# Shaping a minibinder against a DUF1795 protein

How does a small protein cover a surface where greasy side chains, charges and exposed backbone lie side by side? This site on a DUF1795 domain-containing protein from Betaproteobacteria spans strands, a helix and loops. A binder must bury its nonpolar patches without leaving the polar groups between them short of partners.

Target sequence: MHNDTDRIHFHEGSIALPPGFEDRTTNLFVPTDPATQPNLSVARDWLKDGEALAAYVDRQLGVLKARMPGHRLLSRQAEQLGPDARVLDGERIDATYRSGSQTIRQRQAVFVVAPRRALIFTASSPAALDEAFEAFWRAWLGGYRSPDSPQDSSPNHPD

Starting binder, 89 residues: MSERKREVEYEEEYNGERYRVKLDIEEDEDGDVTILITLTRLDDGEESIALVKINSDGNPVLLFTQPGLVDALMYVVNKAVDAVLRAMR

Structure prediction before any mutation:
């Protein structure tokens, strides 16, 4: 990636970001049935200079534990992003939270995708994370393609 | 440098529905600000929450959101982030 042009990518294409503007993109994908289906998000953050991914996750867990009602950490484990041939390794956190009388189940996966650049994939669900969710989650992360991968930029079309 | 904490509560109207909004705002020693947003729809008491971290450089990161009341929740989140960013400048 070149520092002299930062491109913002979306469904319909990309556009250069003018000087003096900040990209605050957060992707939020909402379900058609929010009572039973998760919402999904992709957030972006910066690691501090010299901060390893594990230390970043420690720091974010500290924030979530301190701030979120009813925080209960269920698991923290390794996670992978991308297709089998070219995965990025990261960390995954499962937790629950209270929202009024409701328990919300959240899975977050964090990956360093460029120097100091964290990409955070989140699913937040009112329902249990069952086998259907696990298959969905694996497919979702498995669909990630980096912008620099020759095979990720677009599928080949018949000539 | 000590943490700064602030609580704000007000009513918001969105799409013809009335909501109670509670913002719990904390600043840490590094200058990072977190906003816990609790939204309650007044007609039925349905609650939804979000958490945003605003890094000291002003970069907001949505750390938590949920499907319930999501349109109203994100409307309030965006207003809260804007208000905090303006106060940081």
């Amino acid at each position: 990636m070149h520092n002299d042009t930062d491109r913002i990518h979306f469904h319909e294409g990309s556009i250069a970001l003018p000087p003096g503007f900040e990209d605050r993109t957060t992707n939020l994908f909402v379900p058609t049935d929010p009572a039973t289906q998760p919402n999904l998000s992709v957030a972006r953050d910066w690691l501090k200079d010299g901060e390893a991914l594990a230390a970043y996750v420690d720091r974010q867990l500290g924030v979530l534990k301190a701030r979120m009602p009813g925080h209960r950490l269920l698991s923290r484990q390794a996670e992978q992003l991308g297709p089998d041939a070219r995965v990025l390794d990261g960390e995954r956190i499962d937790a629950t939270y209270r929202s009024g009388s409701q328990t919300i189940r959240q899975r977050q996966a964090v990956f360093v995708v460029a120097p100091r650049r964290a990409l955070i994939f989140t699913a937040s669900s009112p329902a249990a994370l069952d086998e259907a969710f696990e298959a969905f989650w694996r497919a979702w992360l498995g669909g990630y393609r980096s912008p620099d991968s020759p095979q990720d930029s677009s599928p080949n079309h018949p000539d | 440098m000590s943490e700064r904490k602030r609580e704000v509560e007000y009513e918001e109207e969105y799409n013809g529905e009335r909501y109670r909004v509670k913002l719990d705002i904390e600043e840490d020693e590094d200058g990072d600000v977190t906003i816990l947003i609790t939204l309650t729809r007044l007609d039925d008491g349905e609650e939804s929450i979000a958490l945003v971290k605003i890094n000291s450089d002003g970069n907001p990161v949505l750390l938590f959101t949920q499907p319930g009341l999501v349109d109203a929740l994100m409307y309030v989140v965006n207003k809260a982030v804007d208000a905090v960013l303006r106060a940081m400048r």

Each candidate makes replacements in the baseline, the best design so far. All structures and changes in binding described here are computed predictions, not measurements.

## The fifth strand and its surroundings

The first candidate carries Q66F, L85I and R89N, and is expected to bind about as well as the start. In the loop after the binder's fifth strand, Phe66 trades glutamine's hydrogen bond to target Ser99 for packing against Ser99 and Gln102, perhaps an even exchange. Binder positions 85 and 89 have little or no contact. The baseline stays.

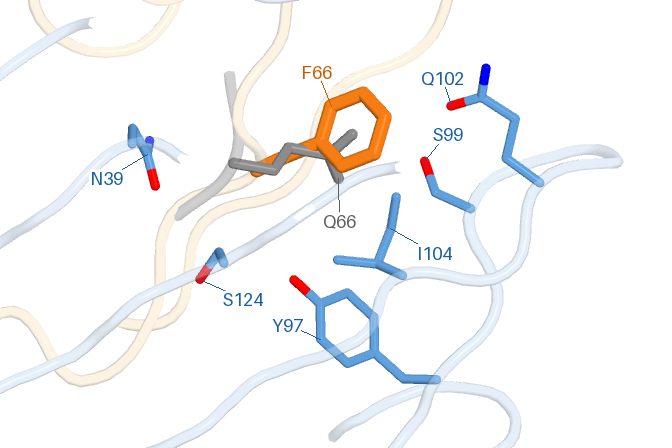
Q66F near target Ser99, Gln102 and Ile104, with the old side chain gray, the new one orange and target residues blue. These views use one predicted model apiece and draw its polar contacts as dashes; the description keeps to bonds found in a majority of the models.

F64A with V70T gives a much stronger predicted binder. Binder Phe64 lies against target Met68, Tyr97, Ile104 and Gln106; alanine keeps only Met68 and Tyr97. Target Tyr97 now also meets binder Ile49 and forms a backbone hydrogen bond with Thr65, suggesting that removing the ring lets the strand settle closer. Binder Thr70 touches target Val30 as valine does, but may share the credit. Both replacements enter the baseline.

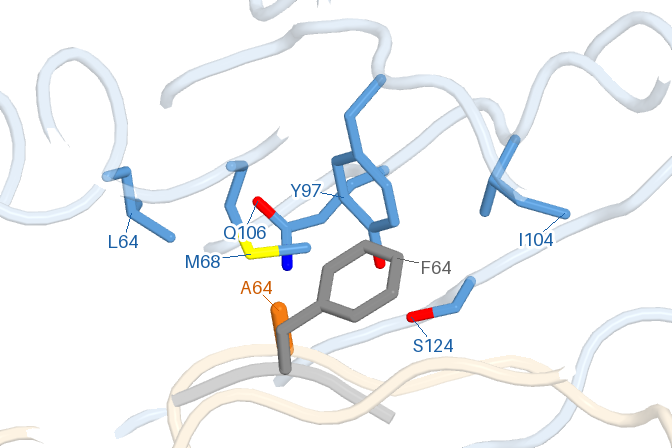
F64A among target Met68, Tyr97, Ile104 and Gln106.

N59R and V61T are expected to weaken binding. Binder Arg59 gains a salt bridge to target Glu22, and Thr61 adds hydrogen bonds to target Arg44 and Asp45. However, binder Leu63 loses its backbone hydrogen bond to target Gln106. The new polar contacts may not repay the cost of shedding water and disturbing the strand. Neither replacement is kept.

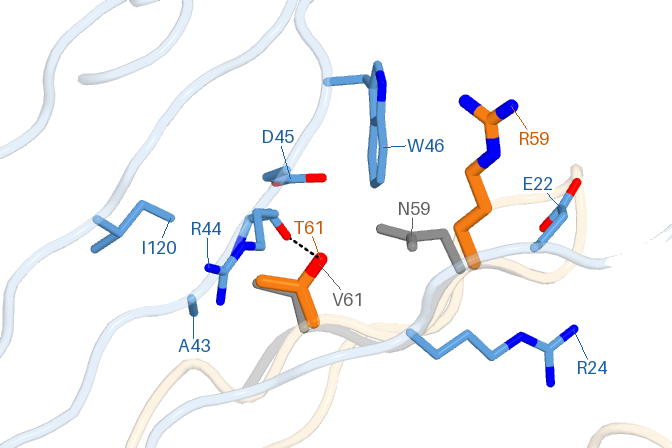
V61T and N59R with target Glu22, Arg44, Asp45 and Trp46.

## Facing the target's helix and sheet

With L51I and M74L, the candidate is expected to be a much weaker binder and is dropped. Leu51, on the binder's fourth strand, reaches target Leu64, Arg67 and Met68, whereas isoleucine here reaches only Met68. Branching nearer the backbone may fit this patch poorly. On the binder's helix, Leu74 preserves methionine's contact with target Leu28.

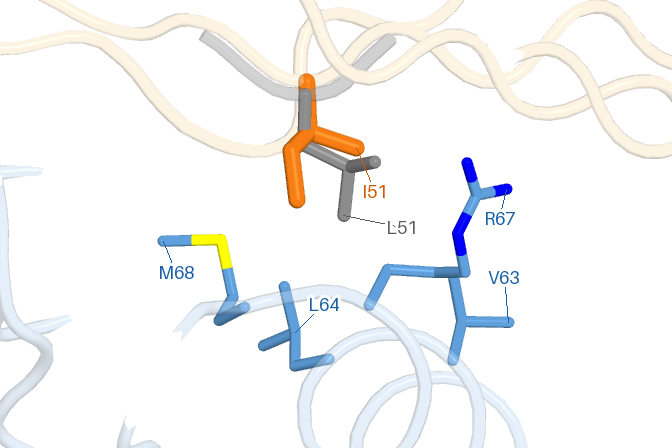
L51I beside target Leu64, Arg67 and Met68.

With D24T, N59V and T70Y, predicted binding falls sharply. Binder Tyr70 extends its packing from target Val30 to Leu28, but binder Thr24 loses aspartate's backbone hydrogen bond to target Arg67, and Val59 remains peripheral. The backbone bond between binder Gln66 and target Asn39 also goes, so the added bulk may displace its neighbors. The baseline holds.

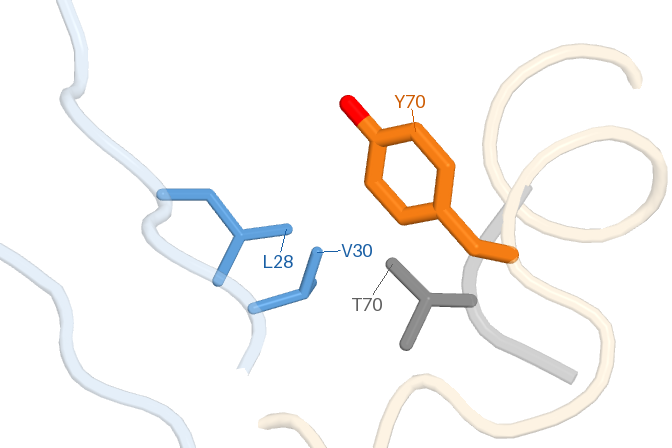
T70Y beside target Leu28 and Val30.

I49L, L51V and L62I together are expected to make a far weaker binder, and are discarded. In the baseline, binder Ile49 and Leu51 cover the area around target Met68, while Leu62 rests on target Thr26. The candidate cannot be placed reliably on the target, so there are no new contacts to explain the loss.

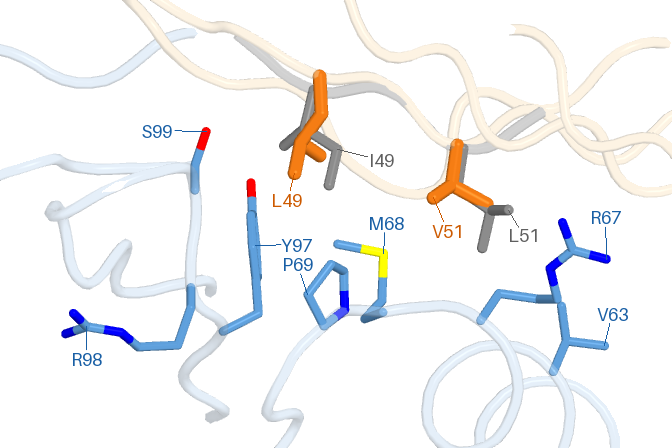
I49L and L51V with target Arg67, Met68, Pro69 and Tyr97.

For D30S, K53Y and L63H, the prediction is much weaker binding. Salt bridges disappear between binder Asp30 and target Lys48, and between binder Lys53 and target Asp45. The new Tyr53 and His63 form hydrogen bonds to target Arg59 and Gln60, respectively, but these may be poor substitutes for paired charges. Nothing carries forward.

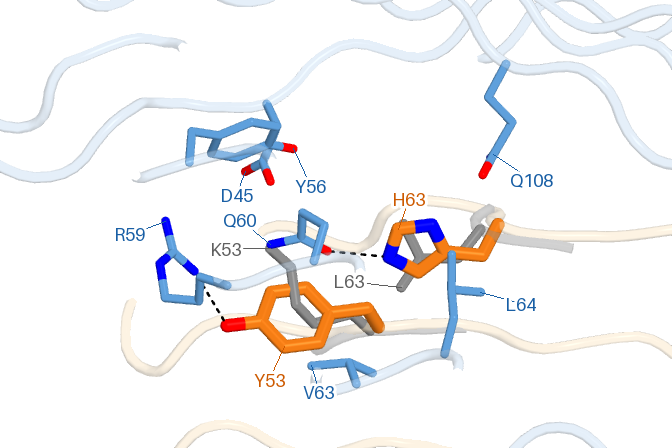
L63H and K53Y near target Asp45, Arg59, Gln60 and Leu64.

A candidate with I35W, I49S and T65Y is expected to bind far more weakly and is set aside. Binder Ile35 only grazes the target, but Ile49 supplies nonpolar packing and Thr65 makes backbone bonds to target Tyr97 and Ser124. Serine might leave a gap and tyrosine might crowd the strand, though no dependable complex emerges to show it.

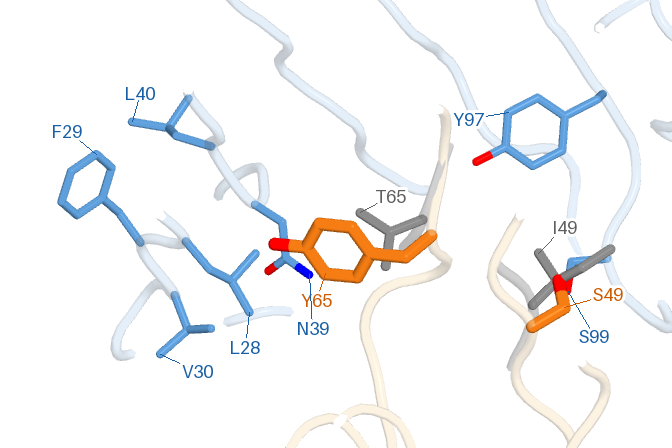
T65Y and I49S with target Leu28, Asn39, Tyr97 and Ser99.

L36N and E47Q bring a large drop in predicted binding. On the binder's third strand, Asn36 exchanges leucine's packing against target Met68 and Pro69 for a hydrogen bond to the Arg67 backbone. Binder Gln47 gains a hydrogen bond to target Ser99 but stops resting on Gly100. The lost packing plausibly outweighs these bonds, and the baseline stands.

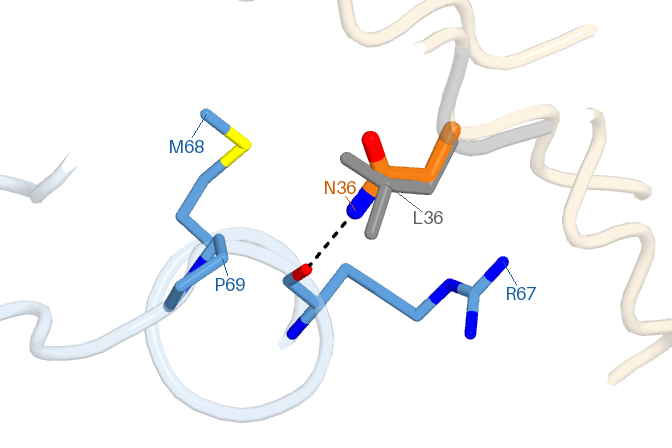
L36N beside target Arg67, Met68 and Pro69.

Combining L51I, N59Y and L62I is expected to yield a weaker binder. This time binder Ile51 retains leucine's partners, and Tyr59 reaches target Trp46 and Arg117. But binder Ile62 only brushes target Thr26, and binder Ile49 and Ala64 both come away from target Met68. Uncovering that methionine may be the cost. These replacements are left behind.

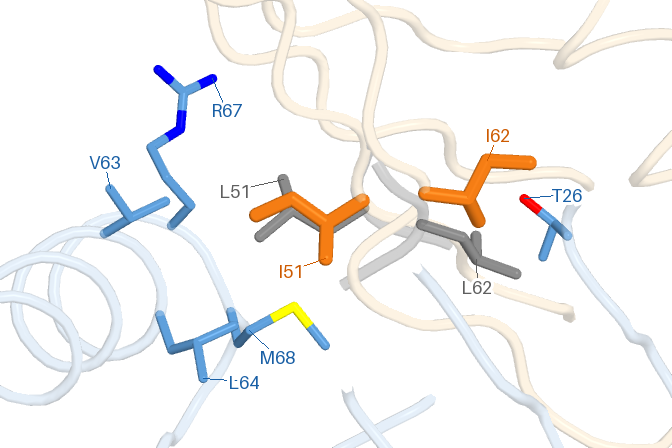
L51I and L62I with target Thr26, Leu64, Arg67 and Met68.

## Along the fifth strand and out to the rim

V61P with A64M makes a much weaker predicted binder, which is not kept. Binder Met64 lies against target Leu64 and Gln108 instead of Met68 and Tyr97, while position 61 shifts from target Asp45 to Arg24. Binder Leu63 loses its backbone bond to target Gln106. Either methionine's bulk or proline, which lacks a backbone NH, could be distorting the strand.

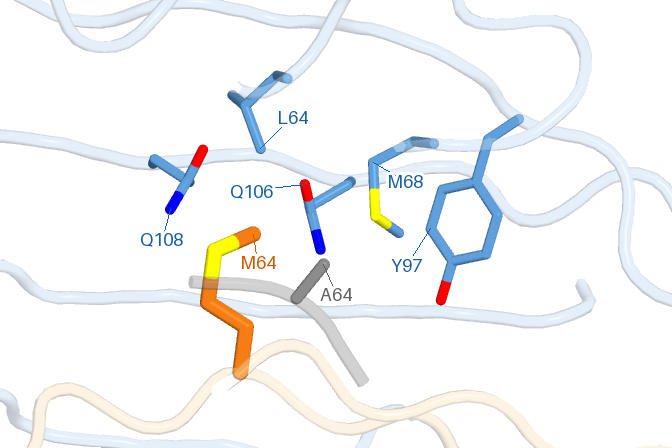
A64M among target Leu64, Met68, Tyr97 and Gln108.

With I49V, T65M and Q66A, the candidate is expected to be a stronger binder. Binder Met65 adds nonpolar contact with target Leu28. Backbone bonds swap partners: target Asn39 now pairs with binder position 65, and target Tyr97 with position 66. Ala66 gives up glutamine's side-chain hydrogen bonds but still touches target Ile104, and Val49 keeps all its partners except target Pro69. A better-seated strand is plausible, though no single replacement can be credited. All three join the baseline.

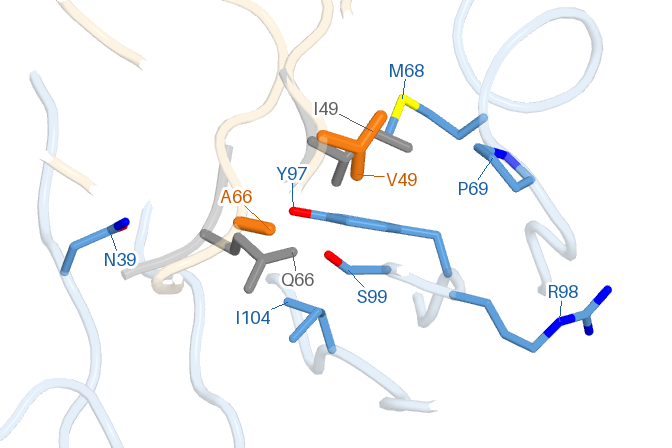
I49V and Q66A near target Asn39, Met68, Tyr97 and Ile104.

N59R with G68D makes little difference to predicted binding. Binder Arg59 forms a salt bridge with target Glu22 and lies against Trp46, where asparagine hardly reaches the target. Binder Asp68 just brushes target Gln102. Contacts at the rim may be worth little because water competes for them, and the baseline remains.

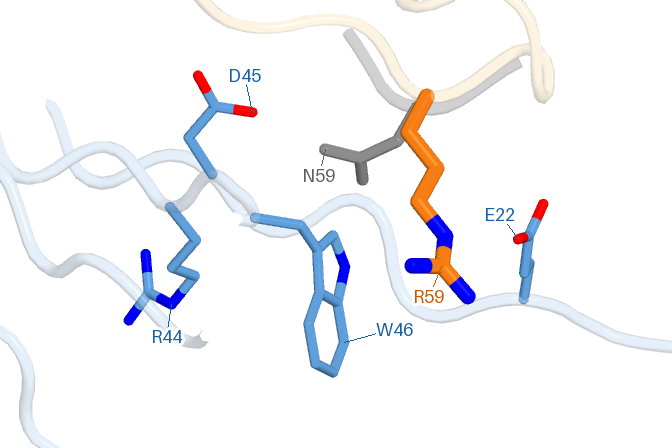
N59R near target Glu22 and Trp46.

E47M, V61G and T70V are predicted to weaken binding greatly, and are rejected. Binder Met47 still meets target Gly100 but loses the backbone bond to Ser99. Binder Gly61 gives up valine's packing against target Asp45 and probably loosens the strand. Binder Val70 keeps its contact with target Val30, leaving its role unclear.

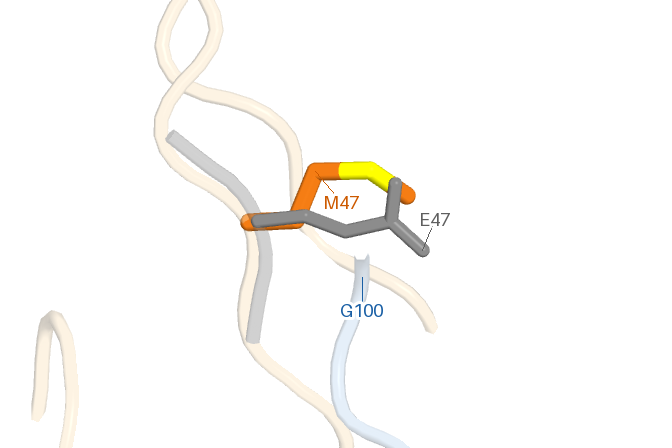
E47M beside target Gly100.

G58D and P60Q are expected to make a weaker binder. Binder Asp58 puts a negative charge near target Glu22, where glycine has none. Gln60 lies against target Arg24 as proline does, but without the ring's rigidity. Repulsion or altered backbone preferences could be responsible, and neither replacement stays.

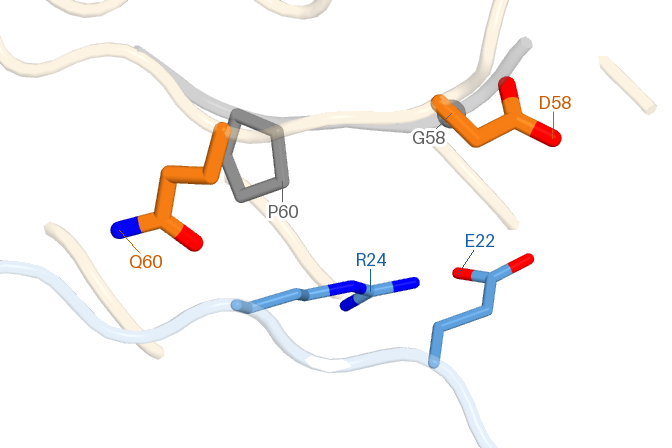
P60Q and G58D near target Glu22 and Arg24.

E26V and N59R leave predicted binding about the same. Binder Val26 loses glutamate's salt bridge to target Arg67 but still leans on that side chain, suggesting this charge pair is dispensable. Binder Arg59 gains contact with target Trp46 while approaching the similarly charged Arg117. The baseline is unchanged.

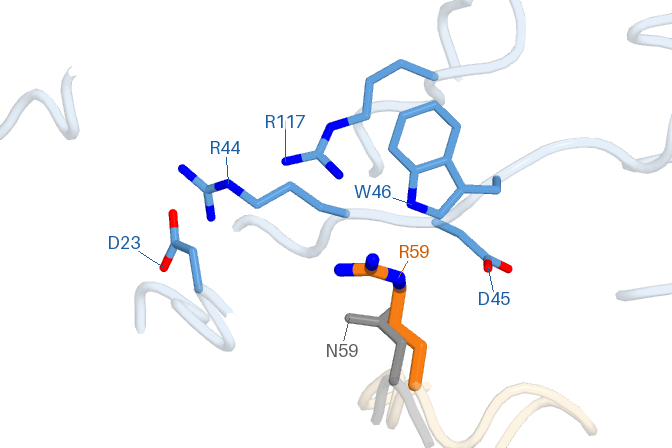
N59R near target Trp46 and Arg117.

The candidate with D30E and N59R is expected to roughly match the baseline and is not adopted. Binder Glu30 keeps aspartate's negative charge and its salt bridge to target Lys48. Binder Arg59 again rests on target Trp46, with no evident benefit.

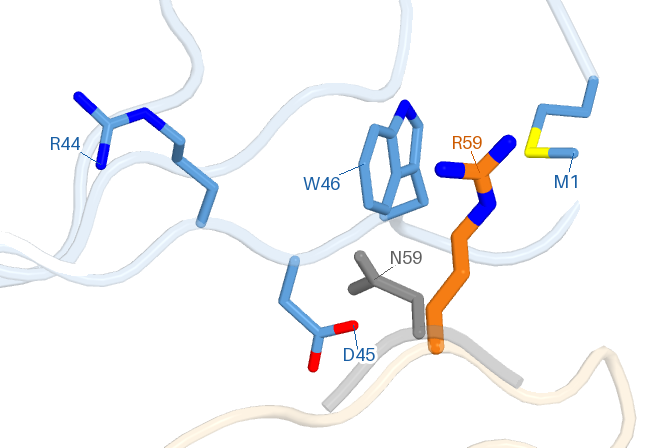
N59R with target Arg44, Asp45 and Trp46.

M65S and A66R lower predicted binding. Binder Ser65 loses methionine's contact with target Leu28 and the backbone bond to Ser124. Binder Arg66 gains hydrogen bonds to target Ser99 and Gln102 but gives up the backbone bond to Tyr97. Those side-chain bonds seem not to make up for the lost packing and backbone pairing, and the baseline stays.

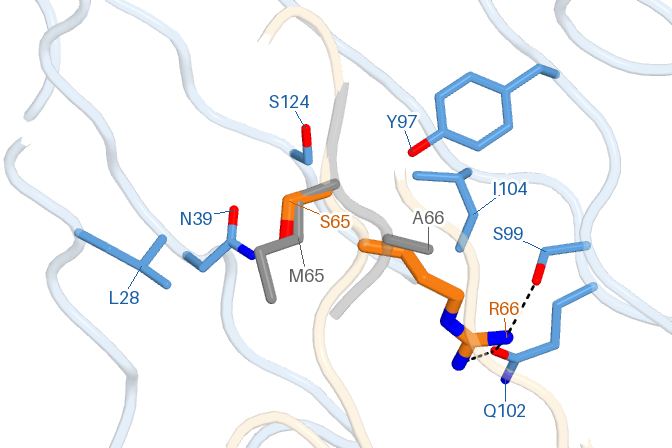
A66R and M65S with target Leu28, Tyr97, Ser99 and Gln102.

## The interface as a whole

The best design carries I49V, F64A, T65M, Q66A and V70T, and is expected to be a much stronger binder than the start.

Final binder: MSERKREVEYEEEYNGERYRVKLDIEEDEDGDVTILITLTRLDDGEESVALVKINSDGNPVLLAMAPGLTDALMYVVNKAVDAVLRAMR

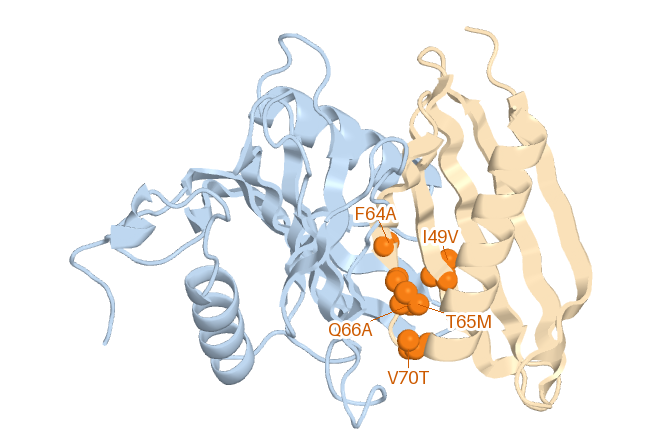
The final complex, with the target pale blue, the binder pale orange and side chains that differ from the start as orange spheres.

The predictions favor a binder whose fifth strand and following loop lie close to the target, with positions 63, 65 and 66 making backbone bonds to target Gln108, Asn39, Ser124 and Tyr97. That arrangement goes with small side chains at binder positions 64 and 66, a flexible nonpolar one at 65 reaching target Leu28, and valine and leucine at binder positions 61 and 62. Binder Val49 and Leu51 cover the patch around target Met68, while binder Thr70 and Met74 rest on target Val30 and Leu28. An acid at binder position 30 and lysine at 53 pair with target Lys48 and Asp45.

Since the replacements come in groups, the warnings are tentative. The predictions disfavor bulk at binder position 64, branching near the backbone at 51 or 62, polar side chains at 36, 49 or 61, proline or glycine at 61, and a negative charge beside target Glu22. Extra polar contacts at the rim appear to offer little, especially when they cost nonpolar packing or backbone hydrogen bonds.